User: The target is a hydrogenase maturation protease from Methylococcaceae.

Target sequence: MGTLHIVCFGNELHGDDGFGIRVYAQLCRSTWTKDVEVFNAGIAGLNALRFLEDCSQAILVDALANFGNVGEVFLLRPEDLADRPEQLTGHGLGIPYLLEALKVIREPQPDILIVGVEIAAVNPFSPGLSDETEHAIPKTVQLIRGLLSE

Starting binder: MLTIAEVEARLRPHIERLAEERNGDYELRLRQKVFVVSGQAFLLIKVVFRRRDGSRPASDLYLGAPLDEDGRVDEDDLEEVKDAIAEFVAAN

Co-folded model of the target and the binder:
Amino acid sequence: MGTLHIVCFGNELHGDDGFGIRVYAQLCRSTWTKDVEVFNAGIAGLNALRFLEDCSQAILVDALANFGNVGEVFLLRPEDLADRPEQLTGHGLGIPYLLEALKVIREPQPDILIVGVEIAAVNPFSPGLSDETEHAIPKTVQLIRGLLSE
Amino acid sequence: MLTIAEVEARLRPHIERLAEERNGDYELRLRQKVFVVSGQAFLLIKVVFRRRDGSRPASDLYLGAPLDEDGRVDEDDLEEVKDAIAEFVAAN
Repeated sequence: MGTLHIVCFGNELHGDDGFGIRVYAQLCRSTWTKDVEVFNAGIAGLNALRFLEDCSQAILVDALANFGNVGEVFLLRPEDLADRPEQLTGHGLGIPYLLEALKVIREPQPDILIVGVEIAAVNPFSPGLSDETEHAIPKTVQLIRGLLSE
Repeated sequence: MLTIAEVEARLRPHIERLAEERNGDYELRLRQKVFVVSGQAFLLIKVVFRRRDGSRPASDLYLGAPLDEDGRVDEDDLEEVKDAIAEFVAAN
């Protein structure tokens, strides 16, 4: 009976860093049989905690660096990020900080998964995704729907 | 550099003034917690925004500030927190 939150991070003004927001848009067009809420967290930093206070499960969607090939989609656990402090994008990504802060504001903790796409570079004030990142959107949506048996 | 108690002492009148500017229709409450990421301590500041009629905004405001080795917050970081709270109250 738990509530599932999908929380998407990114900045559409900065090239491939807009990936999570594009996924958000597609997920909002989806029909869900489960009690699913989808949020655009943008570049909110710690204020994204407000999306994680009242869920039993959460899927965090973001861009990644140095995990694999550009355009590759990864399903990760929180511990997979702890060993790679320099693997985050430049938009003030605070998923590790966010998750540590979450530990002091609630019990029990939600079950957390991270779905991310490898990107090459953030292009300031250059909207639009690379072809590789564009092609990752439907793959990411498919992965998320499969995780939820949708 | 400010202790956590001094941070609260600075933030409380700021929050009280913001509530008065909204005709006393709101109650603002401050909560603080400490957390650690990779050996670096941070102050988590939660502003609970609550209308006097019992309604609430969709979510509370969360802010953070790093703590130094003595558990203190930089004055400039406090000013950023104060500004963010004022912006939040103005938007809600």

The structures and binding effects here, however plausible, are computed rather than measured.

With F35Y, V36L, F42W and S59D, is the binder predicted to hold onto the target as well as before?

Expert: No, it is predicted to hold on far less well, with no reliable pose. In the starting binder, F35 on the first strand nestles among target L46, E100, A101 and V104, while V36 grazes E100. On the second and third strands, F42 rests on target Y97 and S59 hydrogen-bonds to R50. Larger rings may crowd the interface, but no single swap can be blamed.

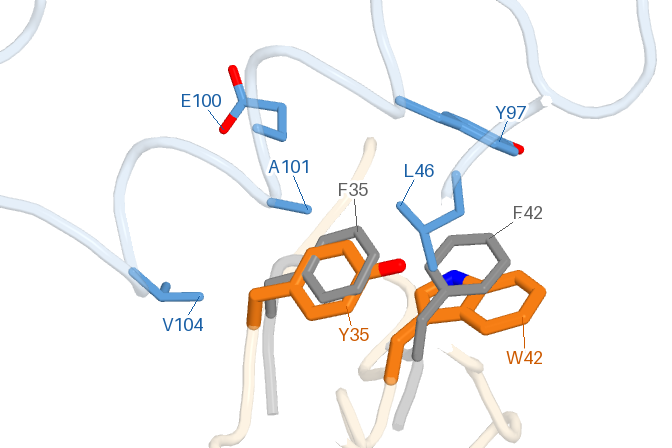
F35Y and F42W near target L46, Y97, E100, A101 and V104, with old side chains gray, new ones orange and target residues blue. These views use one predicted model apiece and draw its polar contacts as dashes; some don't hold up in repeat predictions, and the text doesn't count them.

User: Do F35I, V37I, F42Y and L61A weaken the modelled interaction?

Expert: Yes, severely, and the binder's placement becomes uncertain. Binder V37 originally lies against target Y97 and E100, and L61, on the third strand, only brushes N47. Changing V37 along with both phenylalanines reshapes much of the nonpolar face, which may spoil its fit.

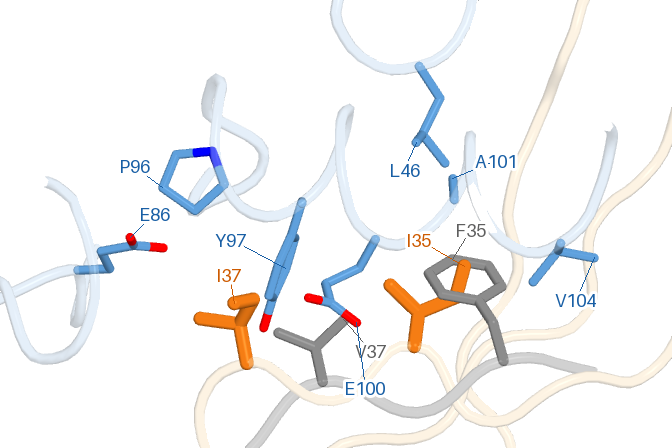
F35I and V37I among target residues including L46, Y97, E100 and V104.

User: Is V36P an upgrade?

Expert: No, it is a large predicted downgrade, without a dependable pose. Binder V36 hardly meets target E100, so the cause probably lies in the backbone. Proline lacks an amide hydrogen and could distort the strand that presents F35 and V37.

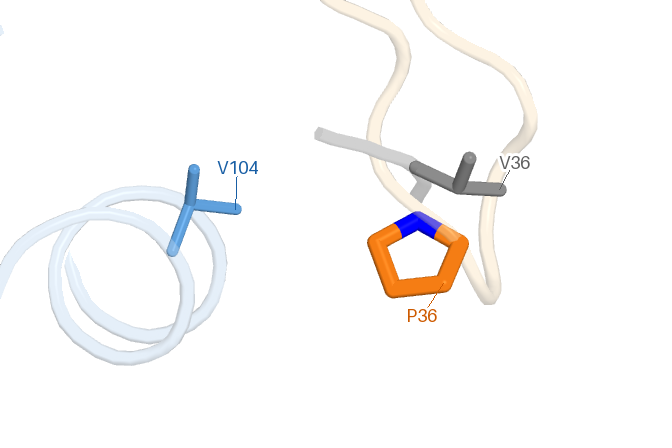
V36P near target V104.

User: Are P13G, L18V, V36T and D76A together predicted to strengthen or weaken binding?

Expert: They are predicted to strengthen it, and this variant becomes the baseline. Binder positions 13 and 18 in the first helix and 76 in the second make no lasting target contact before or after. T36, which keeps valine's strand-friendly branching, still only skims target E100. In this model, binder F35 also reaches target Y97 and F42 reaches L93. The benefit may be indirect, and no one swap can take the credit.

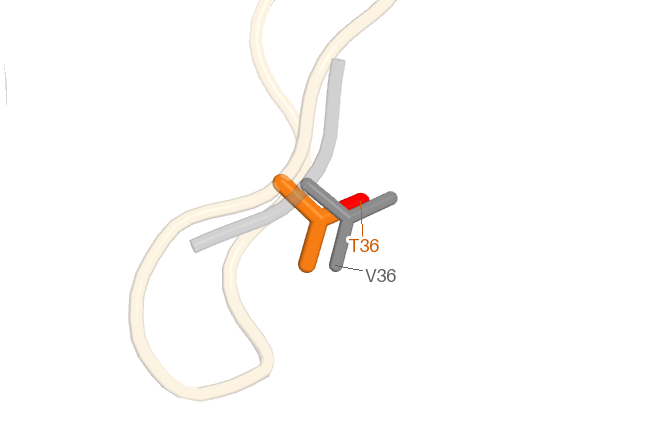
V36T, with no target residue close enough to be drawn.

User: Any binding benefit from F42N?

Expert: Neither benefit nor harm is predicted, so the baseline keeps F42. The phenylalanine leans on target L93 and Y97, whereas the smaller, polar asparagine retains only Y97. Apparently this position can do without both the ring and the L93 contact.

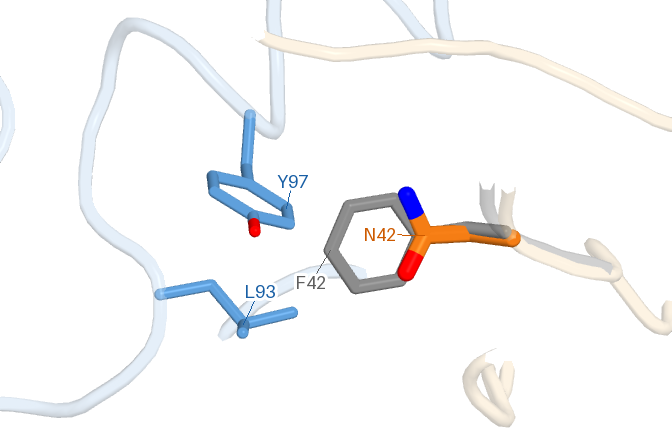
F42N beside target L93 and Y97.

User: If we introduce L61I, should we expect the binder to improve?

Expert: No, expect no meaningful change, and L61 stays. Leucine and isoleucine are similar in size and hydrophobicity, and either makes only glancing contact with target N47.

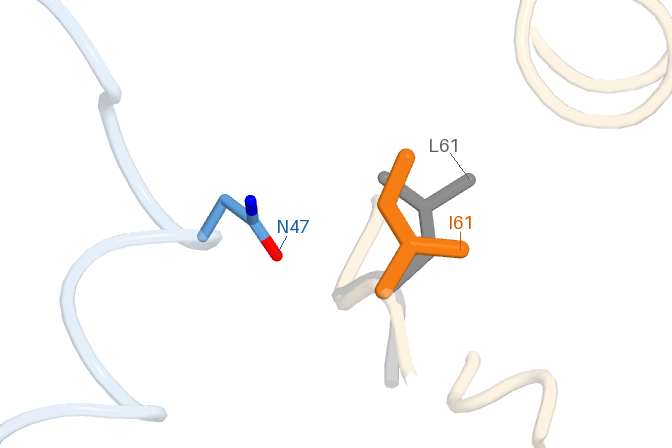
L61I next to target N47.

User: Does the V34I, F35L, V37M and L44K variant still hold on as well in the model?

Expert: No, its predicted hold is much poorer than the baseline's, and no convincing pose emerges. Binder V34 is marginal, just reaching target V104, but F35 and V37 cover the helix bearing Y97 and E100, and second-strand L44 sits against target L49. Losing the ring or putting a charge beside that leucine could each be costly, though their effects can't be separated here.

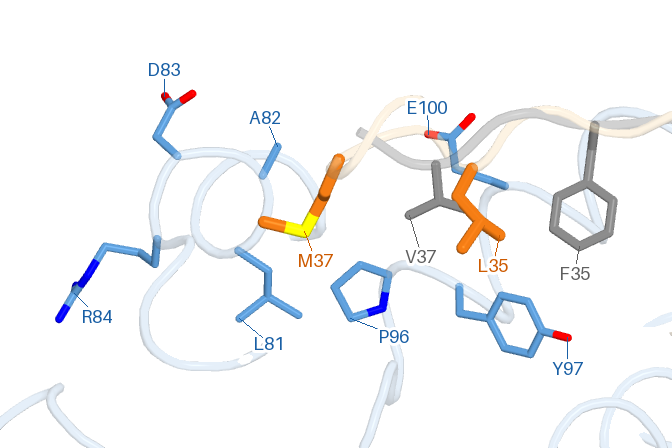
F35L and V37M laid onto the earlier design's pose, near target residues including P96, Y97 and E100.

User: Do L44A, S55R, Y62F and A65V weaken predicted binding?

Expert: Yes, sharply, leaving no trustworthy pose. Binder S55, in a loop, and A65, on the third strand, have no steady target contact in the baseline. Y62, also on the third strand, lies against target L46, L49, R50, E53 and I105, hydrogen-bonding to E53 and, through a backbone bond, to N47. Phenylalanine lacks the hydroxyl for the E53 bond, and alanine at 44 offers target L49 less surface. Either loss could contribute.

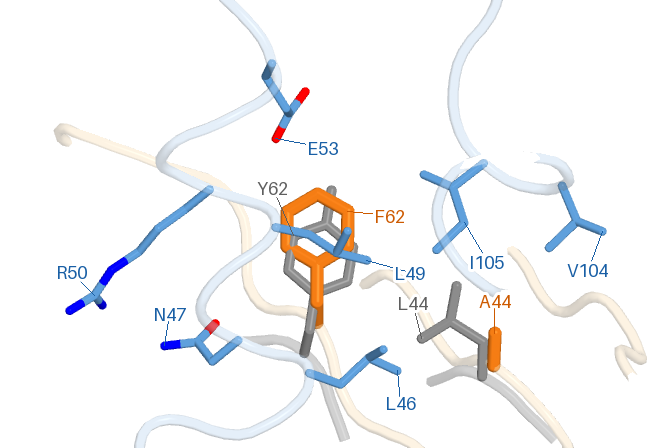
Y62F and L44A with target L46, N47, L49, R50, E53, V104 and I105.

User: Is the combination of F35A, F42M, D60S and L61V an upgrade?

Expert: No, the prediction is a steep downgrade. Binder A35 keeps only target V104 from the phenylalanine's broad patch, and M42 loses L93 and scarcely reaches Y97. S60 removes a negative charge near target E53 and gains a backbone hydrogen bond with R50, while V61 still grazes N47.

The binder also seems to shift. Its L44 trades target L49 for V104, Y62 loses L46, V37 gains A101 and S38 gains Y97. The new contacts apparently don't make up for the lost packing.

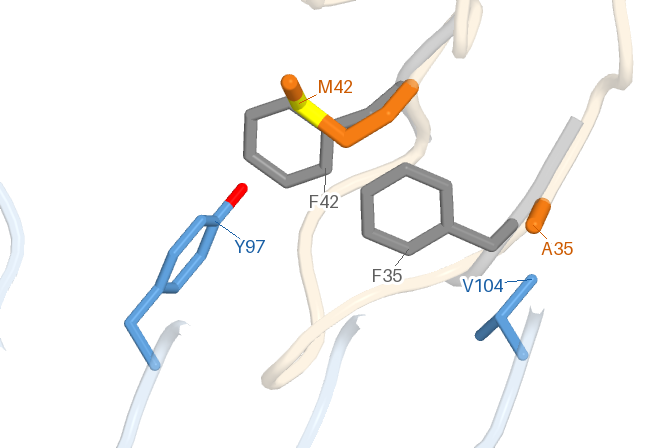
F35A and F42M near target Y97 and V104, with the old binder laid onto the new pose.

User: Is F42R predicted to strengthen or weaken binding?

Expert: It is predicted to weaken it. Binder R42 stays against target Y97 and gives up L93, but so does asparagine without a penalty. A long, charged side chain may suit this spot poorly, though the contacts alone don't explain the difference.

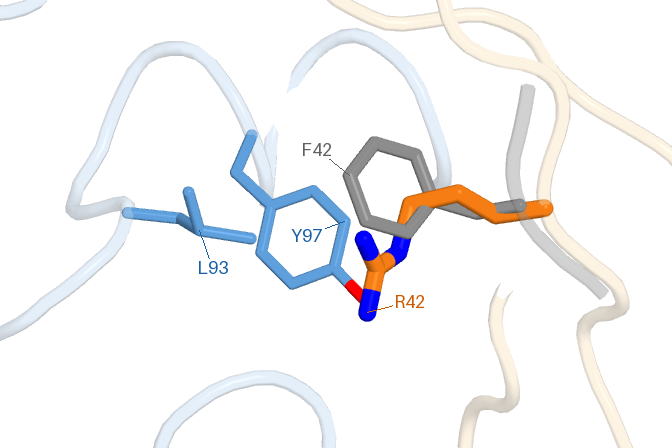
F42R alongside target L93 and Y97.

User: Any binding benefit from F42V?

Expert: None, it is a predicted liability. Valine likewise keeps target Y97 and loses L93. Since it fares worse than asparagine, hydrophobicity alone seems insufficient at binder position 42. Shape may matter, as phenylalanine and asparagine both end in flat groups just one carbon from the backbone.

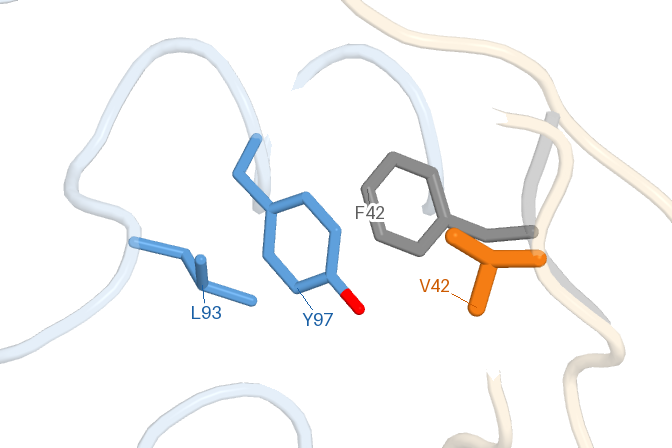
F42V with target L93 and Y97.

User: If we introduce D60T, should we expect an improvement?

Expert: Yes, improvement is expected, and T60 joins the baseline. Binder D60, on the third strand, holds a negative charge close to target E53. Neutral threonine only lightly touches N47, R50 and E53, so the gain probably comes from relieving repulsion, perhaps helped by its preference for strands. D60S also removes the charge, but its companion swaps may mask any benefit.

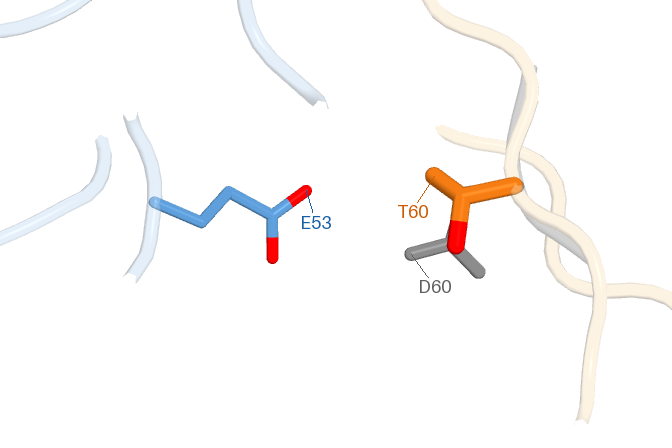
D60T near target E53.

User: With V34T, should the binder still hold on as well as before?

Expert: Yes, just as well by prediction, and the baseline retains V34. Valine and threonine have nearly the same shape, and both sit at the fringe of target V104, where the added hydroxyl seems to matter little.

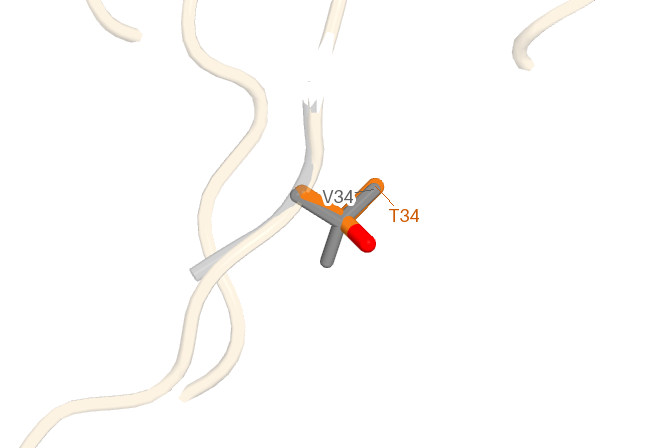
V34T, with no target residue near enough to appear.

User: Does F35I by itself weaken the modelled interaction?

Expert: Yes, greatly. Binder F35 spans target L46, Y97, E100, A101 and V104, but isoleucine holds only V104. Binder T60 settles against R50 without rescuing the result. A shorter, branched side chain probably can't fill the space the flat ring occupies. This swap could be enough to explain the earlier combination containing it, and every variant that replaces F35 fares much worse.

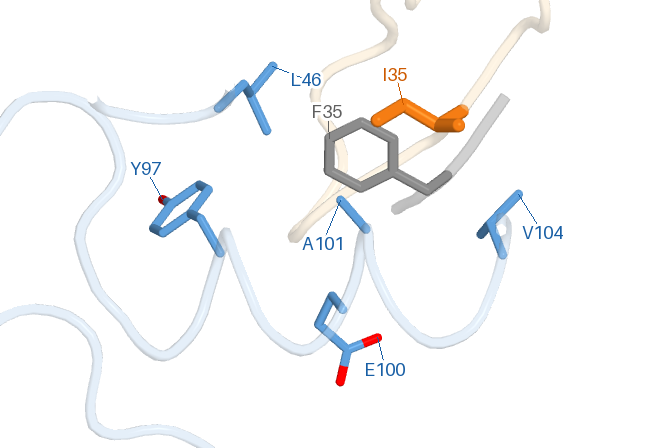
F35I amid target L46, Y97, E100, A101 and V104.

User: Is the S38A, F42M, L61R and Y62K variant an upgrade?

Expert: No, it is a major predicted downgrade, and the model finds no credible pose. In the baseline, the binder's loop residue S38 brushes target P85, L61 brushes N47, and F42 covers L93 and Y97. Lysine at 62 might pair with target E53, but it can't reproduce the ring's packing against L46, L49 and I105. That is a plausible cause, though Y62 is not changed on its own.

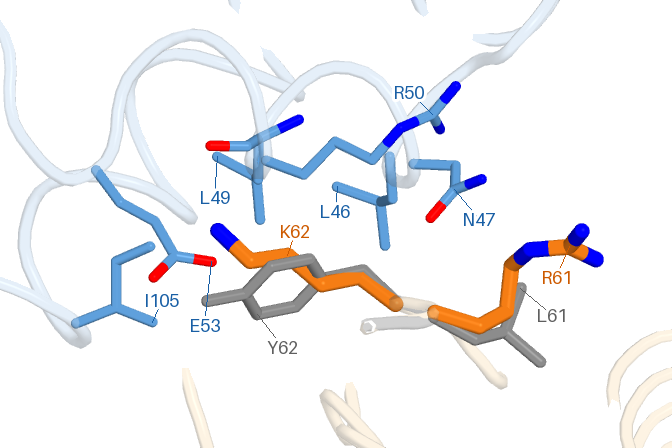
Y62K and L61R laid onto the earlier design's pose, with target L46, N47, L49, R50, E53 and I105.

User: Is S38D predicted to strengthen or weaken binding?

Expert: Neither, as predicted binding stays about the same, and S38 remains. Aspartate loses the serine's faint contact with target P85 and forms no steady replacement, suggesting that this loop position contributes little.

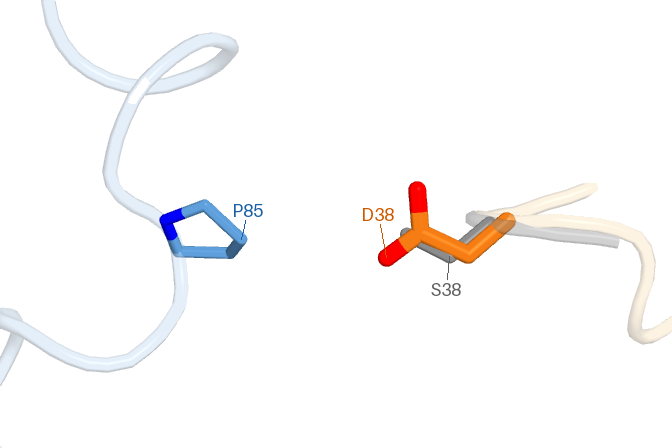
S38D near target P85.

User: Which design comes out best overall?

Expert: The one carrying P13G, L18V, V36T, D60T and D76A. It is predicted to bind far better than the starting binder, with a confidently modelled interface.

Final binder: MLTIAEVEARLRGHIERVAEERNGDYELRLRQKVFTVSGQAFLLIKVVFRRRDGSRPASTLYLGAPLDEDGRVDEADLEEVKDAIAEFVAAN

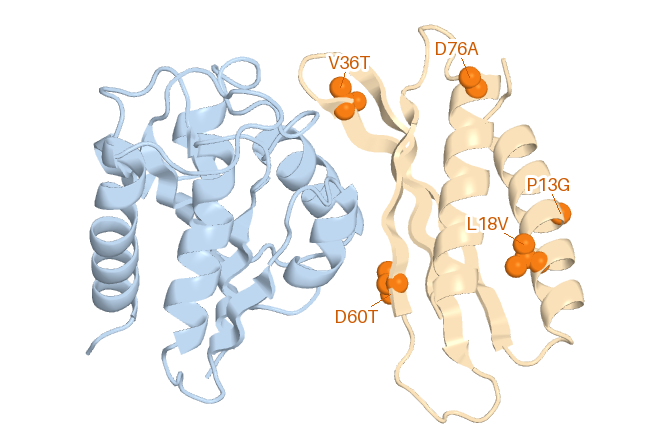
The whole final complex, with the target pale blue, the binder pale orange and side chains that differ from the start as orange spheres.

User: What does this target want from a binder?

Expert: The predictions favor a sheet that presents aromatic and aliphatic side chains to the target's helices. The clearest requirement is phenylalanine at binder position 35, against target L46, Y97, E100, A101 and V104. Binder Y62 appears to be another anchor, combining ring packing with a hydrogen bond to E53. Binder V37 supplies nonpolar contact with target Y97 and E100, as L44 does with L49. The case for these three is less direct, since they change only in combinations.

Near target E53, the models favor neutral threonine over aspartate at binder position 60. In the final model, binder K46 forms a salt bridge with E53, and binder K33 hydrogen-bonds to the backbone of target V104. Binder position 42 accepts phenylalanine or asparagine against Y97, and the peripheral positions tolerate V34T, S38D and L61I.

The predictions argue against replacing F35, putting proline at 36, using arginine or valine at 42, or changing several of the main packing residues at once.